Computational redesign of an antibody Fv against a DUF1456 domain-containing protein

Target, DUF1456 domain-containing protein from Pasteurellaceae (possibly one domain of it): MNLLSMTKNQIFNLLYNLSGYSFNEKAFVELLKKRGFEASTGKIRNWRRANTDNQNYRPVPDFVLEVIFEEFFKAKRANDGVLTLPFIQPVKKIEEK
Starting binder, an antibody Fv with heavy (VH) and light (VL) chains: VH: EVQLVESGGGLIQPGGSLRLSCVVSGFDIIFSFMSWIRQAPGKGLEWVSVIWFFILTFYADSVKGRFTISRDSSQNTLYLQMNSLRAEDTAVYYCARESRRGDAWGQGTLVTVSS VL: DIQMTQSPSPLSASVGDRVTITCQASQDIHKILNWYQQKPGKAPKLLIHDAKSLKAGVPSRFSGSGSGTDFTFTISSLQPEDIATYYCQQRYISPRTFGGGTKVEIK

Modelled complex:
Amino acid sequence: MNLLSMTKNQIFNLLYNLSGYSFNEKAFVELLKKRGFEASTGKIRNWRRANTDNQNYRPVPDFVLEVIFEEFFKAKRANDGVLTLPFIQPVKKIEEK
Amino acid sequence: EVQLVESGGGLIQPGGSLRLSCVVSGFDIIFSFMSWIRQAPGKGLEWVSVIWFFILTFYADSVKGRFTISRDSSQNTLYLQMNSLRAEDTAVYYCARESRRGDAWGQGTLVTVSS
Amino acid sequence: DIQMTQSPSPLSASVGDRVTITCQASQDIHKILNWYQQKPGKAPKLLIHDAKSLKAGVPSRFSGSGSGTDFTFTISSLQPEDIATYYCQQRYISPRTFGGGTKVEIK
């Protein structure tokens, strides 16, 4: 695979999976909200689509790439310069039944 | 201390090529968001290109296919290769680190494309 | 591409005046808009990021507002050192286009 040919959405999907946000979509929604941007989980899934012929395809905004990229840098710094993937934990199921 | 120093500008004839350099100190360019922005004499700012991470690049339509942004992490240096230059490419070219809370800009290098 | 329309193009005002500059995006950019100040012969300087967030060290007379497509930059009381050209820039999606600029002069 030639990384120079990857689209913005392909890069976002890769980072989203590697970070572990794919296991915790609400955490990414909350992250964007803290940065002043509200996005539904549906909108985030559309940014992960690489096929531009898909009617639900939406190009990922630049700031979303900046935000997720910054999370990788933060994770690396928090672990003494070592980037361990994933760094986002799955949603913990609350036992209320 | 953060410093960005552009170089490589000069006078070139239309159709020529020029390579701009931006030597960076005070931060590591490899994990930074770096861009080129230009300003024609007496005109406004025009975003030219950005490199994110080390693989994701974007270009203004006016320069696509002619300009290439790149970097050399061993020398902490950003580059702009400019090919097939036109008179409308005449401008001061700034390199910049883009961050959410604080951009850092160099002082610019002048490129003049004239017969 | 997102077009950024900035007005007024030139602007003359007296010291102490309230100065207002507007920027209109051709499509929704939420709050992902920066304001820059550029003085002659110098590189641009970031004043406001994310439409209204003032960069540290920037005087409180500068402010920004808006979201979506319509944005406003205000100098509450113009000072002589505020003579400059002001630019908006959307950073929502590349190409990260600038407005045409507003040159502010003291009359």
């Amino acid at each position: 695979m030639n990384l120079l040919s990857m689209t913005k959405n392909q890069i976002f999907n890769l980072l989203y999976n590697l970070s572990g946000y794919s296991f915790n979509e609400k955490a990414f929604v909350e992250l964007l909200k803290k940065r002043g941007f509200e996005a539904s989980t549906g909108k985030i899934r559309n940014w992960r689509r690489a096929n531009t012929d898909n009617q639900n395809y939406r190009p990922v905004p630049d700031f979303v790439l900046e935000v997720i990229f910054e999370e990788f840098f933060k994770a690396k710094r928090a672990n003494d310069g070592v980037l361990t993937l994933p760094f986002i934990q799955p949603v913990k199921k609350i036992e209320e039944k | 201390e953060v410093q960005l120093v552009e170089s490589g500008g000069g006078l070139i004839q239309p159709g020529g090529s020029l390579r701009l350099s931006c030597v960076v100190s005070g931060f590591d360019i490899i994990f930074s968001f770096m861009s080129w922005i230009r300003q024609a004499p007496g005109k406004g700012l025009e975003w030219v290109s950005v490199i994110w991470f080390f693989i994701l690049t974007f270009y203004a339509d006016s320069v696509k296919g002619r300009f290439t942004i790149s970097r050399d992490s061993s020398q902490n240096t950003l580059y702009l290769q400019m090919n097939s230059l036109r008179a409308e490419d005449t401008a001061v070219y700034y390199c910049a680190r883009e961050s959410r809370r604080g951009d850092a800009w160099g002082q610019g290098t002048l490129v003049t494309v004239s017969s | 591409d997102i077009q950024m329309t900035q007005s007024p193009s030139p602007l003359s005002a007296s010291v102490g005046d309230r100065v207002t500059i507007t920027c209109q995006a051709s499509q929704d950019i939420h709050k992902i808009l920066n304001w820059y100040q550029q003085k002659p012969g110098k590189a641009p300087k970031l004043l406001i990021h994310d439409a209204k967030s003032l960069k540290a060290g920037v005087p409180s007379r500068f402010s920004g507002s808006g979201s979506g497509t319509d944005f406003t930059f205000t100098i509450s009381s113009l000072q002589p050192e505020d003579i400059a050209t002001y630019y908006c820039q959307q950073r929502y999606i590349s190409p990260r286009t600038f407005g045409g600029g507003t040159k502010v002069e003291i009359k």

Binder residues carried the prefix H: or L:, and residues without a prefix belonged to the target. Numbering ran sequentially along each chain. Every structure was modelled, and each gain, loss or tie in binding was likewise a computed estimate, not a measurement.

The site was mostly helical. It offered a greasy strip (I11, L15, F63, L65, F69, F73) set among charged residues (K8, R35, D62, E66, E70, K74), with a loop stretch at G36 to E38 and another at P59 to P61. In the starting model the heavy chain covered much of the strip with H:F31, H:F33, H:W52, H:F53 and H:L56. The light chain worked around F37, P61, D62 and E66, where L:R91 and L:R96 formed salt bridges. Two like-charge pairs stood out: H:E98 near E66, and H:R100 near R35. The starting design served as the first template.

Step 1. The replacements were H:F58K, in CDR-H2, and L:R96M, in CDR-L3. H:F58 had lain against K8, and L:R96 had bridged D62 and E66. For the pair, predicted binding to the target was lower, and the template stayed. Neither new side chain was placed dependably by the model. The likely reason was charge: lysine faced another lysine, and methionine could not pair with the acids. The two effects could not be separated.

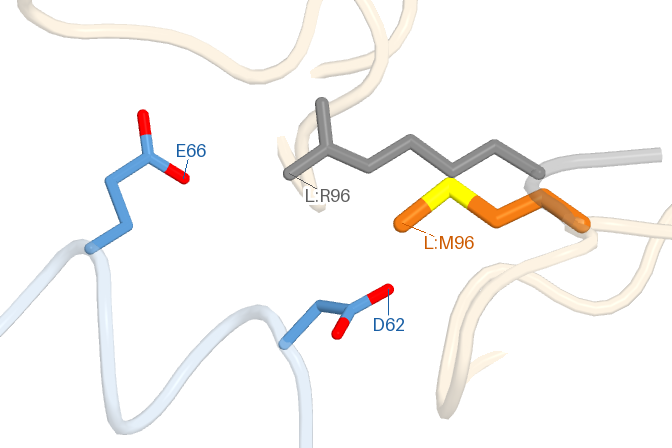
Close-up of L:R96M with target residues D62 and E66; the old side chain is gray, the new one orange and the target blue. Dashes in these pictures mark polar contacts in a single prediction; a bond that most other predictions lack is treated as absent in the text.

Step 2. H:F53W and H:L56I were made together in CDR-H2. H:F53 had packed on F69, and H:L56 on K8 and I11. The double replacement rendered the binder no more or less sticky toward the target, by prediction, and the template stayed. H:W53 reached L15 as well as F69, while H:I56 kept I11 but let go of K8. Both positions had stayed greasy, which probably explains the tie.

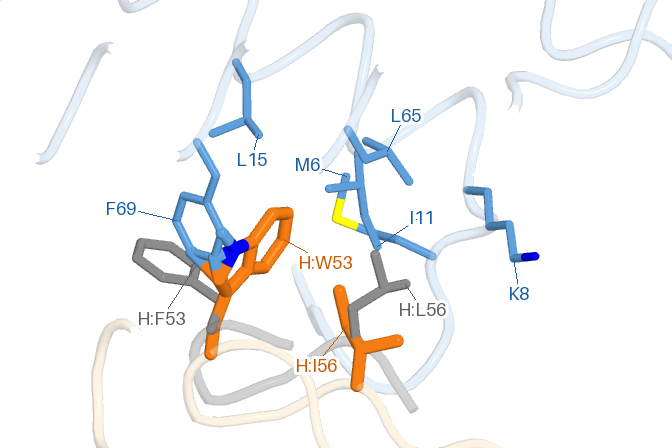
Close-up of H:F53W and H:L56I beside target residues M6, K8, I11, L15, L65 and F69.

Step 3. H:F31M changed a CDR-H1 residue that had rested on F73. Predicted affinity class: unaltered. The template was kept. H:M31 still packed on F73, so one nonpolar side chain had apparently stood in for another.

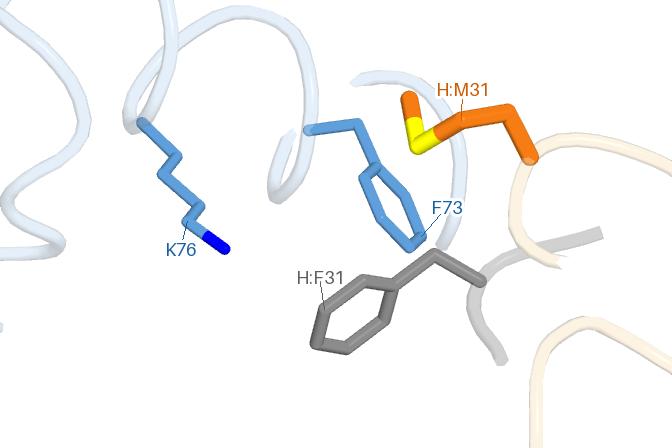
Close-up of H:F31M with target residues F73 and K76.

Step 4. H:I55W put a large aromatic at a CDR-H2 position where isoleucine had only grazed L3 and L4. One would expect this variant to bind the target just as tightly as the template, which was retained. H:W55 found no lasting contact with the target. A position that touched so little probably had little to lose.

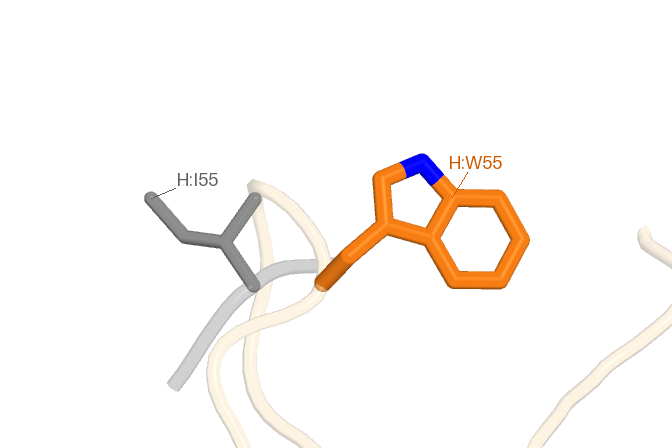
Close-up of H:I55W, with the old binder laid onto the new pose and no target residue close enough to be drawn.

Step 5. L:I32V trimmed a CDR-L1 side chain that had packed on F63. Following the replacement, the binder was predicted to bind the target as strongly as before, and the template did not change. L:V32 still covered F63, although the salt bridge from L:R96 to D62 disappeared from the model. Valine is smaller but equally nonpolar, which probably preserved the local contact.

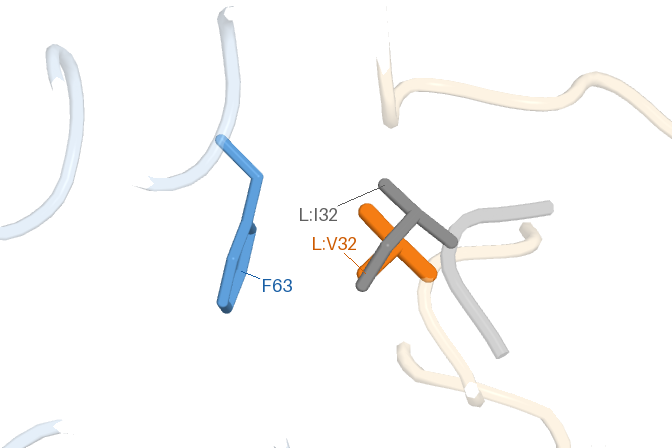
Close-up of L:I32V with target residue F63.

Step 6. H:F53N exchanged the aromatic on F69 for a small polar residue. Predicted binding verdict: steady, with no change of template. H:N53 still lay against F69. Around it, H:F33 moved its packing from F69 to D62, H:W52 lost D62, H:L56 lost I11, and L:I32 gained F37. This mixture of gains and losses may have balanced out, but the contacts do not settle why so large a change in character cost nothing.

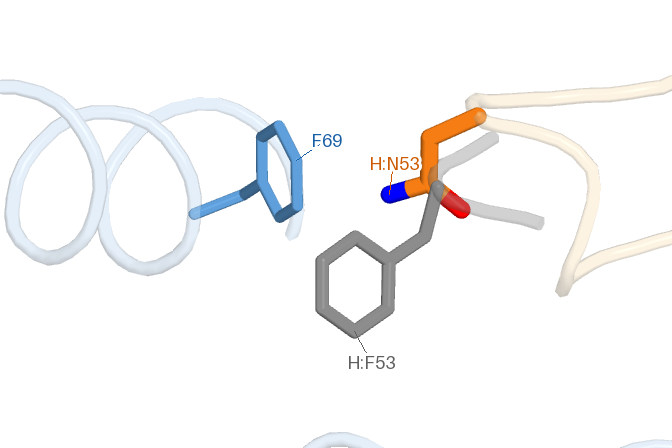
Close-up of H:F53N with target residue F69.

Step 7. L:Y92D altered a CDR-L3 residue that had packed on F37 and P61 and shared a backbone-to-backbone hydrogen bond with D62. For this variant, predicted binding to the target was lower, so the template stayed. The model gave L:D92 no reliable position. Aspartate brought a negative charge close to acidic D62 and had no ring to lay on F37, a plausible cause of the loss.

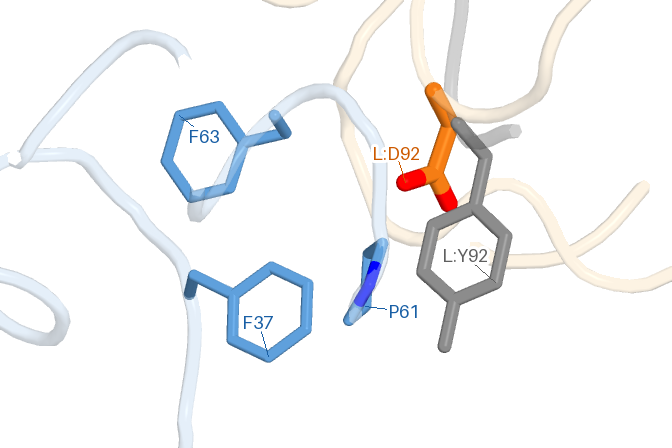
Close-up of L:Y92D with target residues F37, P61 and F63.

Step 8. H:F31D and H:F33Y were both in CDR-H1. H:F31 had packed on F73, and H:F33 on E66 and F69. Together they were predicted to leave the binder about as sticky toward the target as it had been, and the template was kept. H:D31 only brushed F73. H:Y33 still packed on E66 and added a side-chain hydrogen bond to its backbone, while H:L56 picked up F69. The new polar contact may have offset the weakened one at F73.

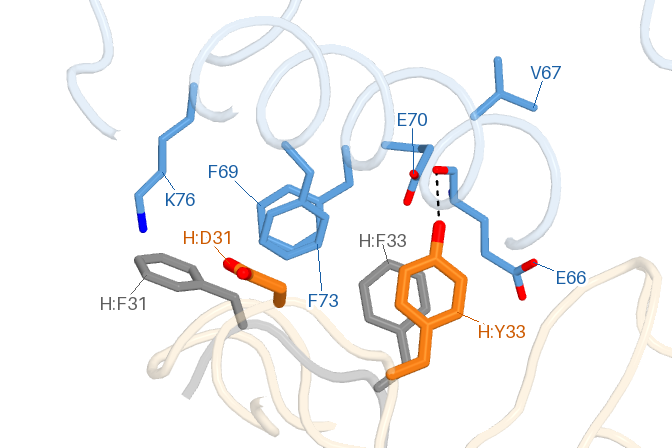
Close-up of H:F31D and H:F33Y with target residues E66, V67, F69, E70, F73 and K76.

Step 9. L:H30N, in CDR-L1, was paired with L:S94V, in CDR-L3. L:H30 had packed on F37, and L:S94 had hydrogen-bonded to D62 through both its backbone and its side chain. Predicted affinity class: compromised. The template stayed. Neither new residue settled into a dependable position. Valine's side chain cannot hydrogen-bond to an acid, which may have mattered, but the step did not separate the two replacements.

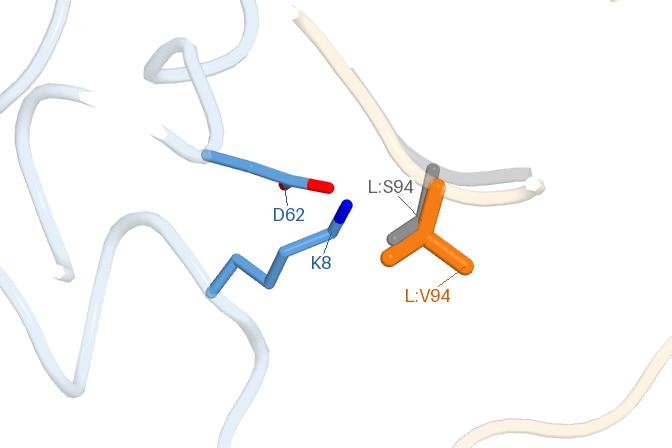
Close-up of L:S94V with target residues K8 and D62.

Step 10. H:F31L and L:S94H were combined. The phenylalanine had packed on F73, and the serine had held D62 by hydrogen bonds. One would expect the double variant to bind the target just as tightly as the template, which was kept. H:L31 covered F73 and K76, and L:H94 retained both kinds of hydrogen bond to D62. Elsewhere, H:L56 lost I11, while L:Y92 and L:R96 each lost a polar link to D62. Histidine can still hydrogen-bond, which probably helped to hold the tie.

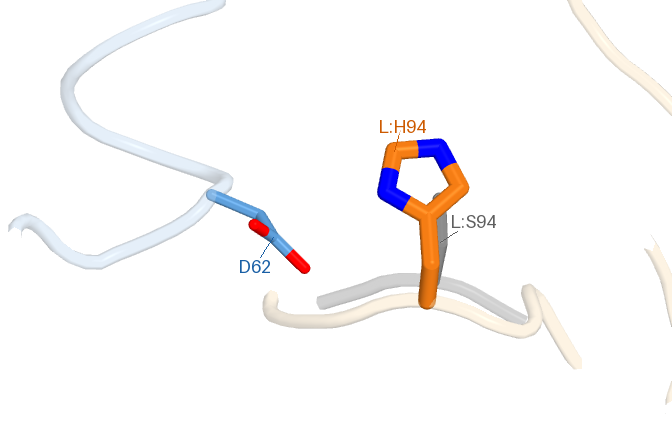
Close-up of L:S94H with target residue D62, the old binder laid onto the new pose.

Step 11. L:H30N returned, this time with L:I93V. L:H30 had packed on F37, and L:I93 had only skimmed K8, V60 and D62. Following the two replacements, the binder was predicted to bind the target as strongly as before, and the template did not change. L:N30 grazed F37 and E38, and L:V93 made similarly light contacts, now including P61. L:K31 gained a side-chain hydrogen bond to the backbone of G36, and L:I32 gained F37, but L:R91 lost its salt bridge with E66 and H:F33 lost F69. These changes may have cancelled.

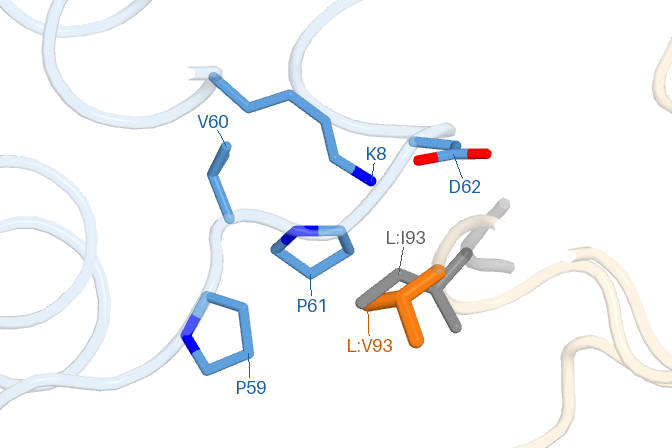
Close-up of L:I93V with target residues K8, P59, V60, P61 and D62.

Step 12. H:R100Y replaced the CDR-H3 arginine that had packed on R35 despite their shared positive charge. Predicted binding verdict: improved. This variant became the new template. H:Y100 packed on R35 and E70, and L:D50 also came to rest on R35, although L:R96 lost its salt bridge with D62. Removing the like-charge clash while keeping a broad side chain on R35 was the probable benefit.

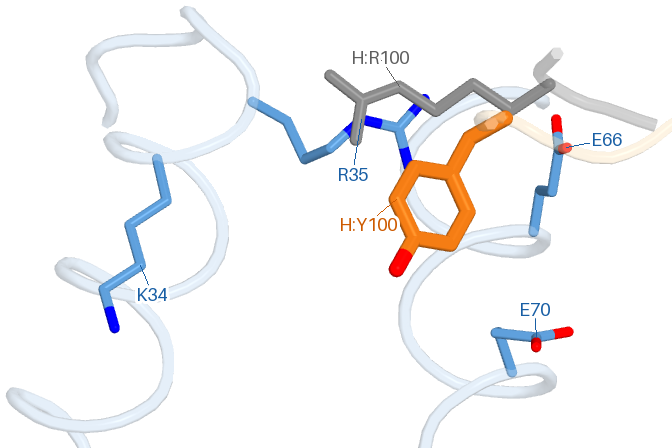
Close-up of H:R100Y with target residues K34, R35, E66 and E70.

Step 13. H:F33I and L:R96L were made together. In the new template H:F33 packed on E66 and F69, and L:R96 bridged E66. For this pair, predicted binding to the target was lower, and the template held. H:I33 kept E66 but lost F69. L:L96 packed on D62 without any salt bridge. The loss of a positive charge beside two acids probably hurt, though the smaller residue at H:33 may have contributed.

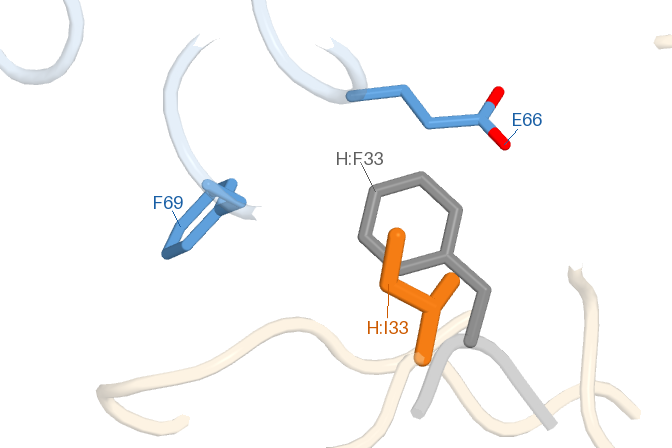
Close-up of H:F33I with target residues E66 and F69.

Step 14. L:H30Y placed a larger aromatic where histidine had packed on F37. The replacement was predicted to render the binder less sticky toward the target, and the template stayed. L:Y30 still packed on F37, so the listed contacts do not explain the loss.

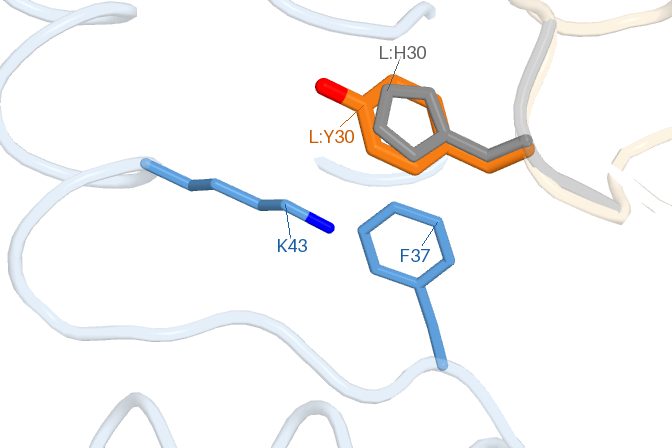
Close-up of L:H30Y with target residues F37 and K43, the old binder laid onto the new pose.

Step 15. H:F33W was joined by H:I55W. H:F33 had packed on E66 and F69, and H:I55 on L3. Predicted affinity class: improved. The double variant became the template. H:W33 spread over D62, L65 and E66, while H:W55 had no steady contact. H:F31 gained F69, and H:W52 and H:F54 gained I11, against the loss of K76 by H:F31 and of the L:R91 salt bridge to E66. H:I55W alone had tied on the original template, so the broader ring at H:33 was the likelier source of the gain, though not a proven one.

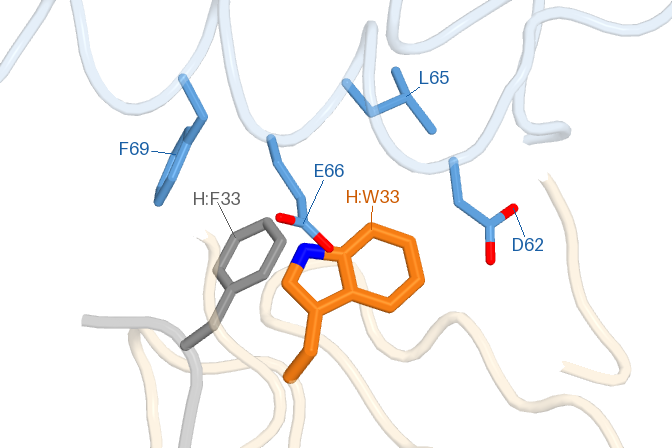
Close-up of H:F33W with target residues D62, L65, E66 and F69.

Step 16. H:L56S tested the CDR-H2 leucine by itself, where it had packed on K8 and I11. One would expect this variant to bind the target far more weakly than the template, which was kept. H:S56 barely met I11. H:W52 and H:F54 both left F69, and H:F58 left K8. New contacts from H:F54 to L3 and H:W55 to L4, and a restored L:R91 salt bridge with E66, did not make up for this. Serine is small and polar, a poor filler for a greasy spot.

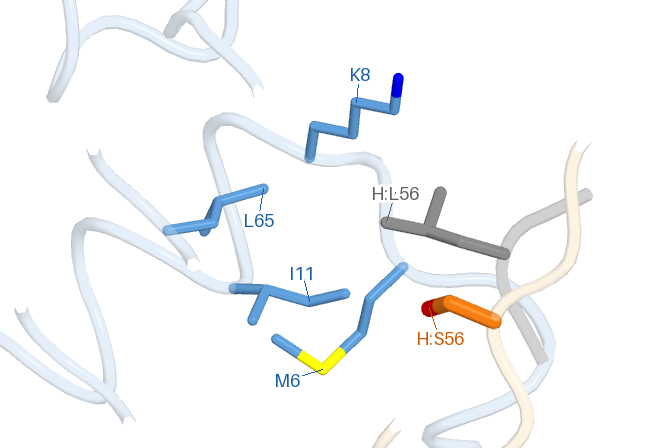
Close-up of H:L56S with target residues M6, K8, I11 and L65.

Step 17. L:H30N was combined with L:I93L. L:H30 had packed on F37, and L:I93 had only skimmed K8, V60 and D62. Following these replacements, the binder was predicted to bind the target more strongly, and the variant became the template. L:N30 merely grazed F37 and E38, whereas L:L93 packed on P59. L:I32 and L:D50 both gained F37, and L:D50 gave up a salt bridge with R35. Since L:H30N with valine at L:93 had only tied, on an earlier template, leucine's firmer nonpolar contact may have made the difference.

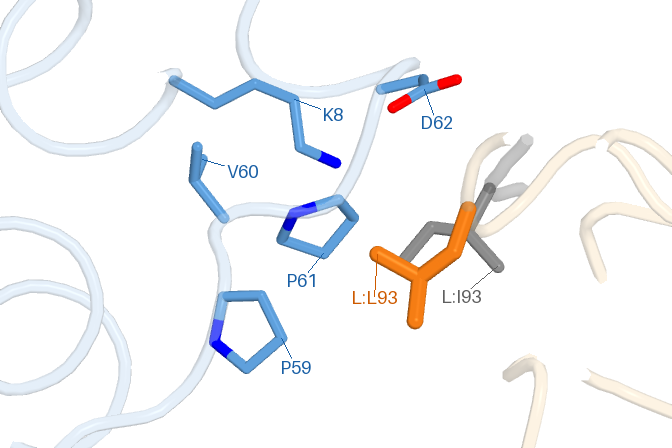
Close-up of L:I93L with target residues K8, P59, V60, P61 and D62.

The overall best was the step 17 design, with H:F33W, H:I55W, H:R100Y, L:H30N and L:I93L. It was predicted to bind far more strongly than the starting design.

Final binder: VH: EVQLVESGGGLIQPGGSLRLSCVVSGFDIIFSWMSWIRQAPGKGLEWVSVIWFFWLTFYADSVKGRFTISRDSSQNTLYLQMNSLRAEDTAVYYCARESYRGDAWGQGTLVTVSS VL: DIQMTQSPSPLSASVGDRVTITCQASQDINKILNWYQQKPGKAPKLLIHDAKSLKAGVPSRFSGSGSGTDFTFTISSLQPEDIATYYCQQRYLSPRTFGGGTKVEIK

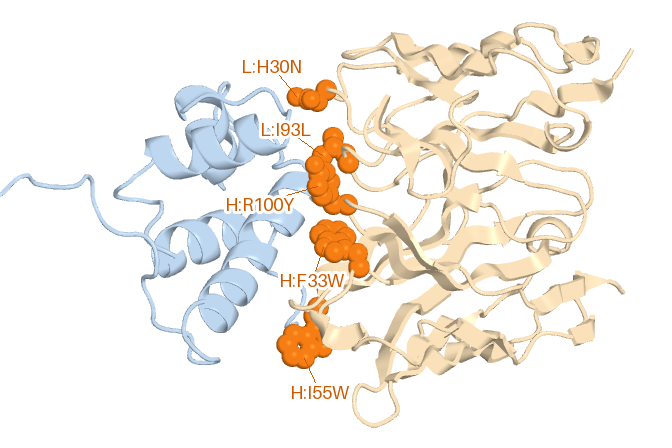
The whole final complex, with the target in pale blue, the binder in pale orange and the side chains that differ from the start as orange spheres.

What this target wants from a binder, as far as the predictions go, is a greasy heavy-chain surface and a light chain that can satisfy acids. H:56 needs a nonpolar side chain for I11 and K8: isoleucine was tolerated alongside H:F53W, while serine alone was the costliest change. H:33 favors a wide aromatic over D62, L65 and E66. Tryptophan came with a gain and isoleucine with a loss, each in company. At H:100, beside R35, an uncharged aromatic is favored over arginine.

On the light chain, L:96 should probably stay positive to pair with D62 and E66, since both nonpolar substitutes were in weaker pairs. L:92 favors tyrosine and should not be made acidic next to D62. L:94 seems to want a side chain able to hydrogen-bond to D62, as serine and histidine are. Leucine at L:93 looks useful against P59. L:30 is less clear: tyrosine lost ground, while asparagine appeared in a weaker, a tied and a stronger pair.

Other positions were forgiving. H:31 and H:53 accepted both nonpolar and polar residues without a predicted change, L:32 accepted valine, and H:55 gained nothing from tryptophan alone. The predictions favor spending changes where the side chain meets the greasy strip or the acids, and avoiding positive charge near R35 and K8, negative charge near D62, and small polar residues over I11.